Interviewer: A methionine sits among the charged side chains of a helix on our target, a tRNA-dihydrouridine synthase from Mucorales.

The target sequence, possibly a single domain, is: MLRQLFLKTIQANYRSIHTSRLKRPISVAPMVDISTPQFLELLRIISGQRYTYYTEMHHCRAIMSHADHLDRFLGPPHSNVVVQLGGSSVEDMAMATKILQDQGYAEVNINNGCPSPNVQHGSFGAVLMKTPQLVADMLTAMDRLHVTLPVTVKCRIGVDHQESEEFLFAYLDTLLTQTTKPPPHLIVHARKCILKGLSPKQNRTIPPLNYDRVFQLAKAYPDLIVSINGGFDQVDSIRNALHQVDGCMIGRKVMDDPLFLQTLDYAFHPQHQQKSVEQITQEYLDYADRIYSIPLQAQDYGHPPPTLMIRPLTTLFKGRISRQFRREIQKQLKADTPTHLFHSIVKHALHQSKL

The 87-residue minibinder starts as: MEELSPEEREYLRNRALDIVRLIRRNERKIEEAKSSSGSSREELERYLPLLAKYLRKLKARYEKVFVELAKIGDVDEDDERLFRSFR

Predicted starting complex, target first:
């Protein structure tokens, strides 16, 4: 009796931040139009390589189309950045992954969780949970192209009426047993996806969270690395999840408040000195200056639009000040103001936020 | 004048070197596919059109970077020989 309790305690501790099978147990979710190269650079400025960051989903054909300038399209490769792919073509998914590996990207994640109408029209995202053999075939094709980087999958706990434990386990059994390259890590959004009748925003809130389904999946597959996603916005809930699974992925909390990463730093990495908001914004503006100093080899690959470059900084200000900041930026961009004037606008917003 | 800062020149040179490495790697993979046998060769042959398309994109990009380096006088006979070898 005591021996069994002791063994269960040791197993539970292997899933804490200090004993996790992941180098970075905490991650930031792929979020379309949010986790851009510029936003991820802001996160790296805040917390460096302490967390894993996921790019927004890119279609595999977009990777192939931009293959001669991926660093402009995705940002440069980083050891803690994962590129999320979507698509339904076995050959195109495999070729896109090979191109990413060829160009030094560290990891690829396959999207099996997105409900959006455009993604459904292309027959990928959450729809792929209904055809797990197709996903297994993608993984096998990647193996045959000598892809050695990790290829992981992000899914939901169910799709429409297919919400049973049996459905999720059958899906996973196919991914683990019907390919020569099984995913080493599964990230599970703890909500089912409803493909028709809910917007993408509603799909993130209306289907109820079922954390226990993910915890039972992790228990049933003890050799699989499992991360949980959905609704995590507090240190205590993240810490509790890490006792049950290997990783915890945070989405909207970081979208709304990137400085939440500093709350995580204090809780999980207390030895690191935190940067002030002033230092963070200065380092980000120095990054922007470096990007705009890169010579154009032709107009085909222009610099990022200034609106895309400055958008992550707007998340650092709240309420009226955020609205004023965005309005002033739009005025300056319409006047074709050079990017160095962002320094003065940002300093003004910082001063106003302290009042 | 076509004067670039030292940092800008180094960026173009490094870009050219990176593209050359990618072209050479993918040309080698195409040659390996042609010399392979069995099911491994058959699977790689499925992807040869996609690999060729990728290689063409890389070579077209290298041509653009080579032209920019040539405008600033930062090419030599070895660079020109390499450029010709990719055509």
């Amino acid at each position: 009796m005591l021996r069994q309790l002791f063994l269960k305690t040791i197993q539970a501790n292997y899933r804490s931040i200090h004993t996790s099978r992941l180098k970075r147990p905490i991650s930031v979710a792929p979020m379309v139009d949010i986790s851009t190269p510029q936003f991820l650079e802001l996160l790296r400025i805040i917390s460096g390589q302490r967390y894993t960051y996921y790019t927004e989903m890119h279609h595999c054909r977009a990777i192939m189309s931009h293959a001669d300038h991926l660093d402009r399209f995705l940002g440069p490769p980083h050891s803690n950045v994962v590129v999320q792919l979507g698509g339904s073509s076995v050959e195109d998914m495999a070729m896109a992954t090979k191109i990413l590996q060829d160009q030094g990207y560290a990891e690829v994640n396959i999207n099996n969780g997105c409900p959006s109408p455009n993604v459904q029209h292309g027959s990928f995202g959450a729809v792929l949970m209904k055809t797990p053999q197709l996903v297994a075939d993608m993984l096998t094709a990647m193996d045959r192209l000598h892809v050695t980087l990790p290829v992981t999958v992000k899914c939901r706990i169910g799709v429409d009426h297919q919400e049973s434990e049996e459905f999720l386990f059958a899906y996973l059994d196919t991914l683990l047993t019907q390919t020569t390259k099984p995913p080493p890590h599964l990230i599970v959004h703890a909500r089912k996806c409803i493909l028709k009748g809910l917007s993408p925003k509603q799909n993130r809130t209306i289907p109820p969270l079922n954390y226990d389904r993910v915890f039972q999946l992790a228990k049933a597959y003890p050799d699989l690395i499992v991360s949980i996603n959905g609704g995590f916005d507090q240190v205590d809930s993240i810490r509790n999840a890490l006792h049950q699974v290997d990783g915890c992925m945070i989405g909207r909390k970081v979208m709304d408040d990137p400085l939440f990463l500093q709350t995580l730093d204090y809780a999980f990495h207390p030895q690191h000195q935190q940067k002030s908001v002033e230092q963070i914004t200065q380092e980000y503006l120095d990054y922007a200056d470096r990007i705009y100093s890169i010579p154009l080899q032709a107009q085909d690959y222009g610099h990022p639009p200034p609106t895309l470059m400055i958008r992550p900084l707007t998340t650092l200000f709240k309420g009226r000040i955020s609205r004023q900041f965005r309005r002033e930026i739009q005025k300056q961009l319409k006047a074709d103001t050079p990017t160095h004037l962002f320094h003065s606008i940002v300093k003004h917003a910082l001063h106003q936020s302290k009042l | 004048m076509e004067e670039l800062s030292p940092e800008e020149r180094e960026y173009l040179r490094n870009r050219a070197l990176d593209i050359v490495r990618l072209i050479r790697r993918n040309e080698r993979k195409i040659e390996e596919a042609k010399s392979s046998s069995g099911s491994s060769r058959e699977e790689l042959e499925r992807y040869l059109p996609l690999l060729a398309k990728y290689l063409r994109k890389l070579k077209a990009r290298y041509e653009k970077v080579f032209v920019e380096l040539a405008k600033i006088g930062d090419v030599d006979e070895d660079d020109e020989r390499l450029f010709r070898s990719f055509r």

How do they meet?

Designer: That methionine, M95, touches L50, L51 and Y54 on the binder's second helix, while both the first and second helices reach the target loop around P295. All structures and binding outcomes here are computed, with nothing measured at the bench.

Interviewer: The first round is Y47→F, on the second helix, where the tyrosine rests against target E91 and L145. What happens?

Designer: The change is predicted to stabilize the complex, and it is kept. Phenylalanine retains both contacts and adds target A94. This partly nonpolar patch probably suits a ring with no hydroxyl to bury.

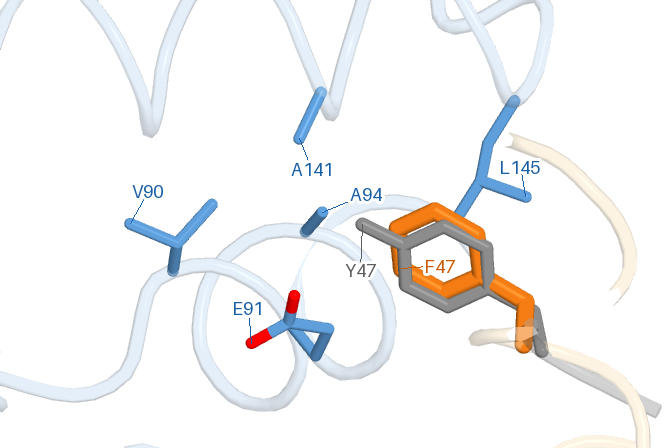
Y47→F near target V90, E91, A94 and L145, with the old side chain gray, the new one orange and target residues blue. Only one of the repeated predictions is pictured each time, with dashes for its possible hydrogen bonds; the discussion ignores those that don't recur across predictions.

Interviewer: On top of that comes D18→K, replacing a first-helix aspartate with no consistent target contact.

Designer: This is predicted to stabilize the complex too, and it carries forward. The lysine only grazes target Q103, so direct contact explains little. A positive charge may be more welcome near acidic target D102.

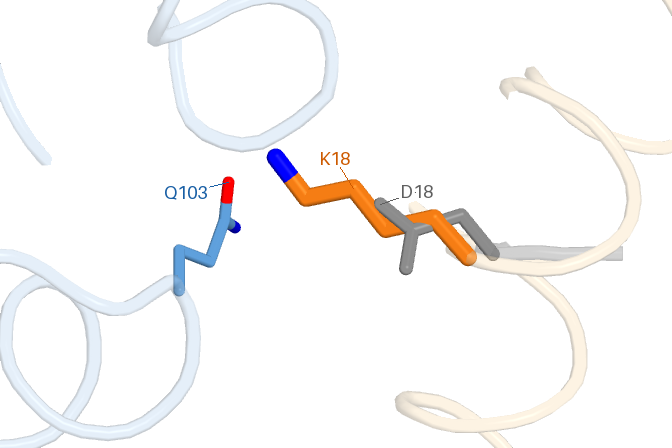
D18→K beside target Q103.

Interviewer: What about R61→N? This second-helix arginine forms salt bridges with target D68 and D300.

Designer: It is predicted to destabilize the complex greatly, so arginine stays. Asparagine hydrogen-bonds to target D68, but both bridges go, as does binder N26's bond to target D102. Which loss matters, if any, is unclear.

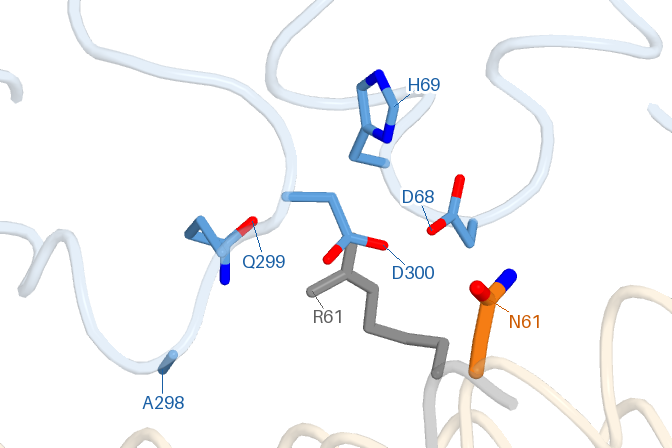
R61→N near target D68 and D300.

Interviewer: And R61→H, replacing the same bridging arginine?

Designer: Histidine is predicted to destabilize the complex, though less severely, and is dropped. It touches target D68 without either bridge, while binder R15 gains one to target D71. The ring may fit awkwardly between these target loops.

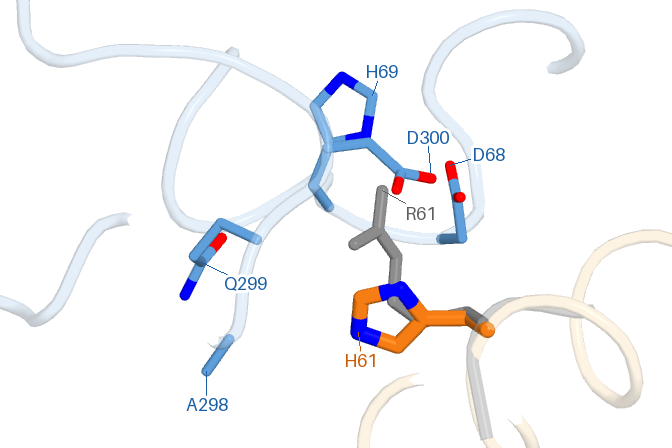
R61→H near target D68, H69 and D300.

Interviewer: L50→F enlarges a second-helix leucine lying against target E91 and M95. How does it fare?

Designer: Strong destabilization is predicted, and leucine remains. The ring keeps both neighbors and reaches target M64, yet its bulk may disturb how the helix sits. Extra contact need not mean better fit.

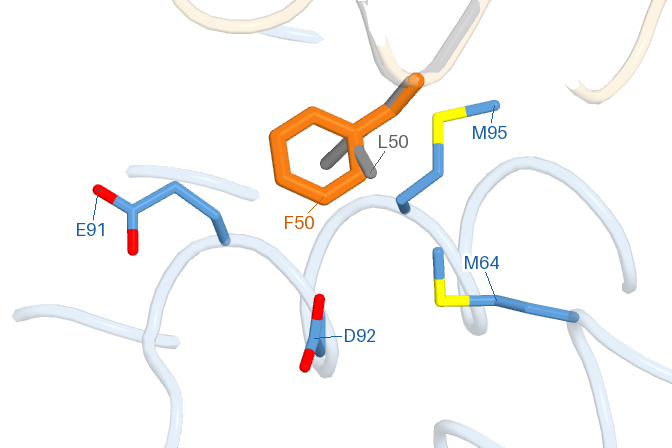
L50→F among target M64, E91, D92 and M95.

Interviewer: Next come Y11→Q and K29→R on the first helix, with Y54→N on the second. Y11 touches target I294 and P295, and K29 lies against target K98. Y54 covers target A67, M95 and I99 and hydrogen-bonds to Q103.

Designer: Together they are predicted to destabilize the complex severely, and none is kept. The binder can no longer be placed reliably. Losing two aromatic surfaces is a plausible cause, but the changes cannot be separated.

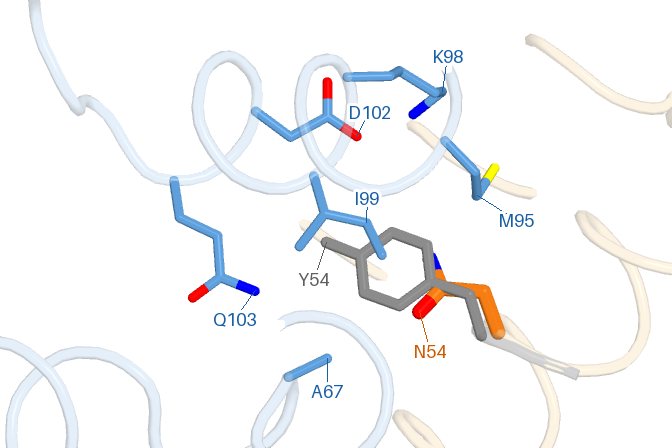
Y54→N, laid onto the earlier design's pose, near target A67, M95 and I99.

Interviewer: R46→K swaps positive side chains on the second helix, where arginine pairs with target E91. What follows?

Designer: Predicted stability is about the same, and R46 stays. Lysine finds no lasting contact, suggesting that this salt bridge contributes little.

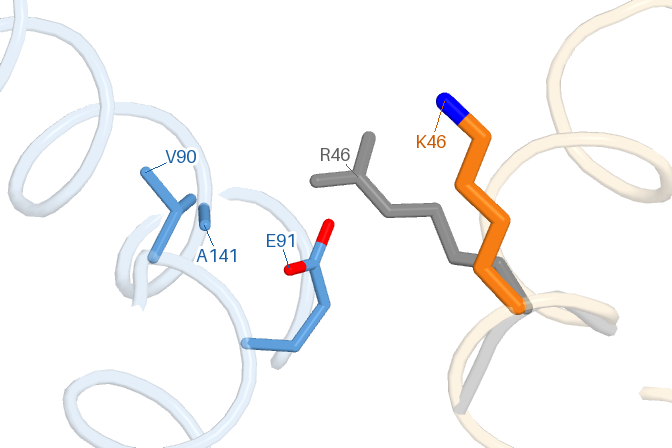
R46→K near target V90, E91 and A141.

Interviewer: Now take F47→V, L50→R and Y54→V. Their present side chains span target A67, E91, A94, M95, I99 and L145.

Designer: The set is predicted to destabilize the complex sharply and is discarded. No dependable binding arrangement emerges. Shrinking two rings while adding a charge probably spoils the nonpolar face, though no single change can be blamed.

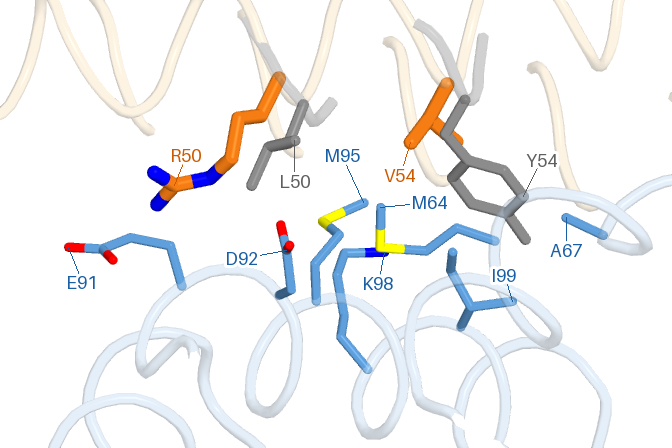
Y54→V and L50→R, laid onto the earlier design's pose, around target E91, M95 and I99.

Interviewer: How about N26→K, K29→I and E43→R? On the first helix, N26 hydrogen-bonds to target K98 and D102, and K29 also meets K98. On the second, E43 touches target R144.

Designer: A large loss of stability is predicted, so all three are dropped. The binder's position becomes uncertain. New positive charges facing target K98 and R144 could be causing repulsion.

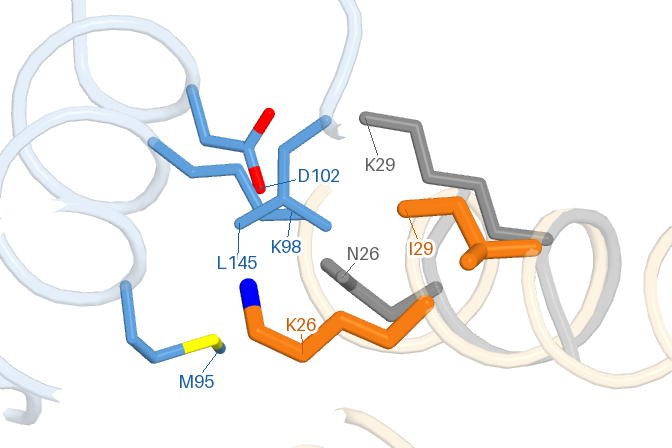
N26→K and K29→I, laid onto the earlier design's pose, near target K98 and D102.

Interviewer: L51→R comes alone, at a second-helix leucine nestled against target M95 and K98.

Designer: It is predicted to destabilize the complex greatly, leaving no trustworthy placement, and leucine is retained. Arginine would likely bury a charge against the methionine, beside an already positive lysine.

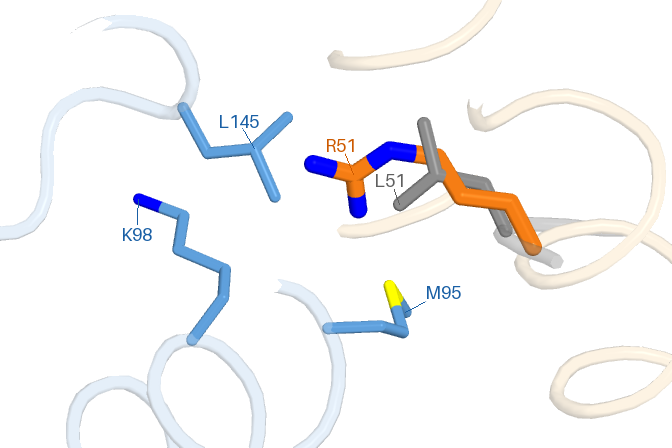
L51→R near target M95, K98 and L145.

Interviewer: Another round combines E8→Q, L22→I and S40→D. On the first helix, E8 touches target P295 and L22 meets target D102 and Q103. S40, on the second, has no regular partner.

Designer: This trio is predicted to stabilize the complex and joins the best design so far. Q8 adds a hydrogen bond to the backbone of target S293, I22 keeps the same neighbors, and D40 stays unengaged. Binder L58 now meets target D68, and binder K64 and E68 reach target A298, while Y54 loses its bond to target Q103. Closer seating against the loops may explain the gain, but no change earns individual credit.

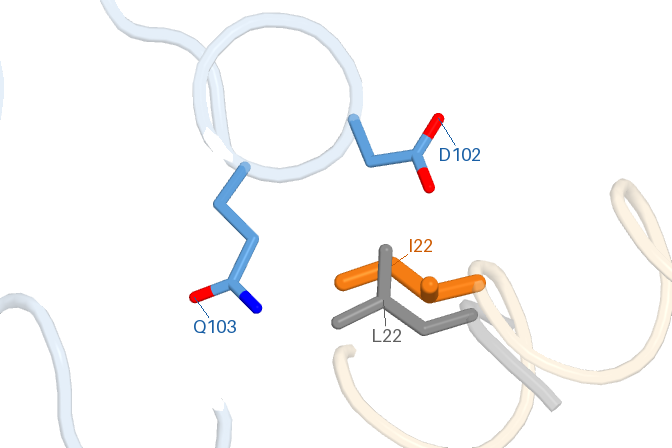
L22→I beside target D102 and Q103.

Interviewer: L4→Y sits in the binder's opening loop, where leucine just brushes target P295 and Q297. Any effect?

Designer: The complex is predicted to be about as stable, so L4 stays. Tyrosine leans on target P295, but binder K64 and E68 lose target A298, perhaps an even trade.

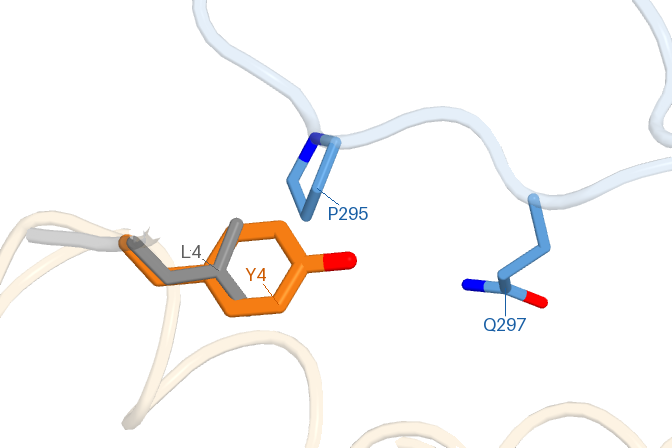
L4→Y near target P295 and Q297.

Interviewer: What of E3→N, Y11→W and E43→Q? Loop residue E3 has no persistent contact, Y11 lies on target I294 and P295, and E43 touches target R144.

Designer: They leave predicted stability essentially unchanged and are not adopted. N3 stays free, Q43 still meets target R144, and W11 adds target Q299 to its contacts. Position 11 seems to tolerate a larger ring.

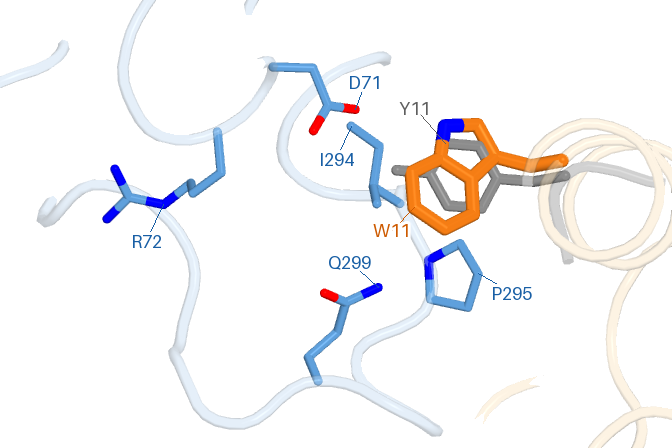
Y11→W near target I294, P295 and Q299.

Interviewer: Then Y54→H. The tyrosine currently covers target A67, M95, I99 and D102, with a hydrogen bond to D102.

Designer: This change is predicted to destabilize the complex markedly, so tyrosine remains. Histidine keeps only target M95 and I99. Its smaller, more polar ring probably cannot both fill the patch and reach the polar edge.

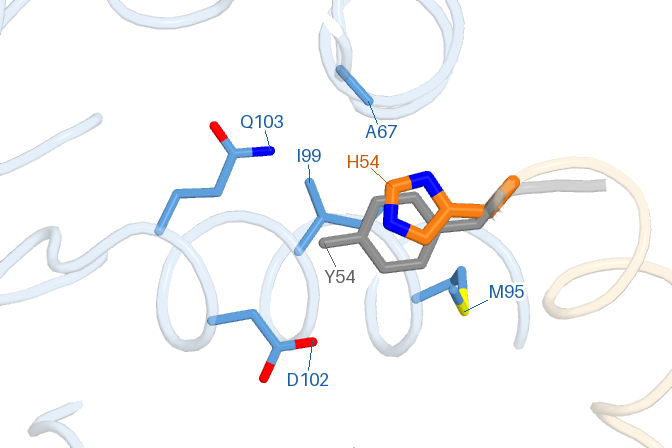
Y54→H among target A67, M95, I99 and D102.

Interviewer: Consider M1→S, E43→Q and R61→A. Terminal M1 has no settled contact, and E43 meets target R144. R61 bridges target D68 and D300 and bonds to the backbone of A298.

Designer: No appreciable shift in stability is predicted, and the best design so far stands. S1 is unengaged, Q43 keeps its contact, and A61 scarcely reaches target D68. Unless the other changes compensate, the arginine's bridges look dispensable here. Asparagine and histidine may carry penalties of their own, which the contacts do not explain.

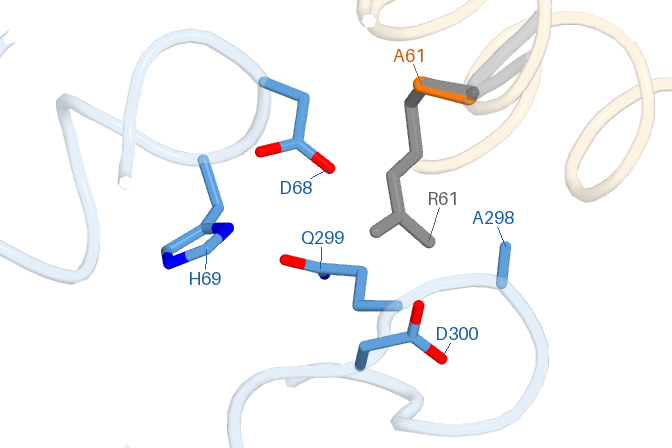
R61→A near target D68, A298 and D300.

Interviewer: And Y11→H, L12→V and K57→E? On the first helix, Y11 touches target I294 and shares P295 with L12. K57, on the second, bonds to the backbone of target S65 and touches target D68.

Designer: The combination is predicted to destabilize the complex heavily and is set aside. H11 keeps only target I294, V12 loses its contact, and E57 merely skims target M64. Uncovering the proline and putting an acid near target D68 could both contribute.

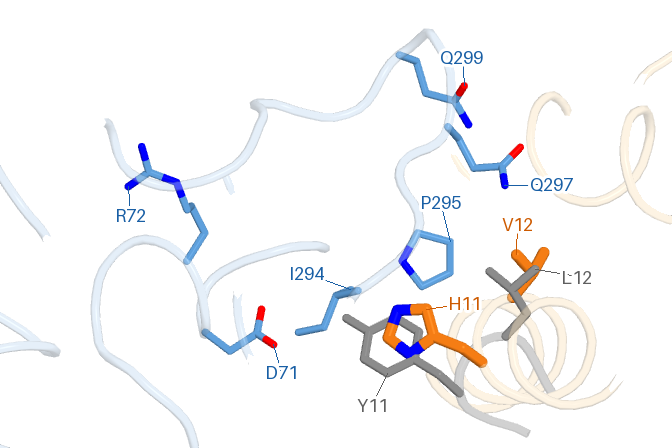
Y11→H and L12→V near target I294 and P295.

Interviewer: Which design comes out best overall?

Designer: The one carrying E8→Q, D18→K, L22→I, S40→D and Y47→F. It is predicted to form a far more stable complex than the start, with a confidently modelled interface.

Its sequence is: MEELSPEQREYLRNRALKIVRIIRRNERKIEEAKSSSGSDREELERFLPLLAKYLRKLKARYEKVFVELAKIGDVDEDDERLFRSFR

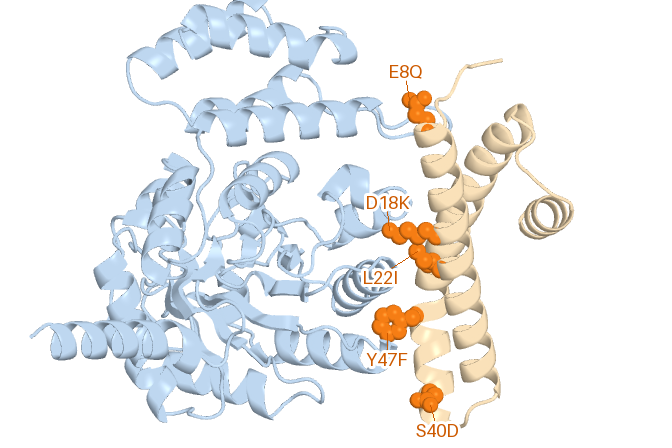
The whole final complex, target pale blue and binder pale orange, with side chains that differ from the start as orange spheres.

Interviewer: So what does this target want from a binder?

Designer: The predictions favor a closely fitted nonpolar face around target M95. On the binder, that means phenylalanine at 47, leucines at 50 and 51, and tyrosine at 54 reaching the polar rim. They also prefer lysine to aspartate at 18.

Grouped changes suggest, less firmly, a large aromatic at 11 and leucine at 12 against target P295, neutral hydrogen-bonding side chains at 8 and 26, and lysine at 57. Salt bridges from binder 46 and 61 appear negotiable.

The predictions argue against asparagine or histidine at 61, phenylalanine at 50, arginine at 51, smaller residues at 54 and, tentatively, extra positive charge facing target K98 and R144.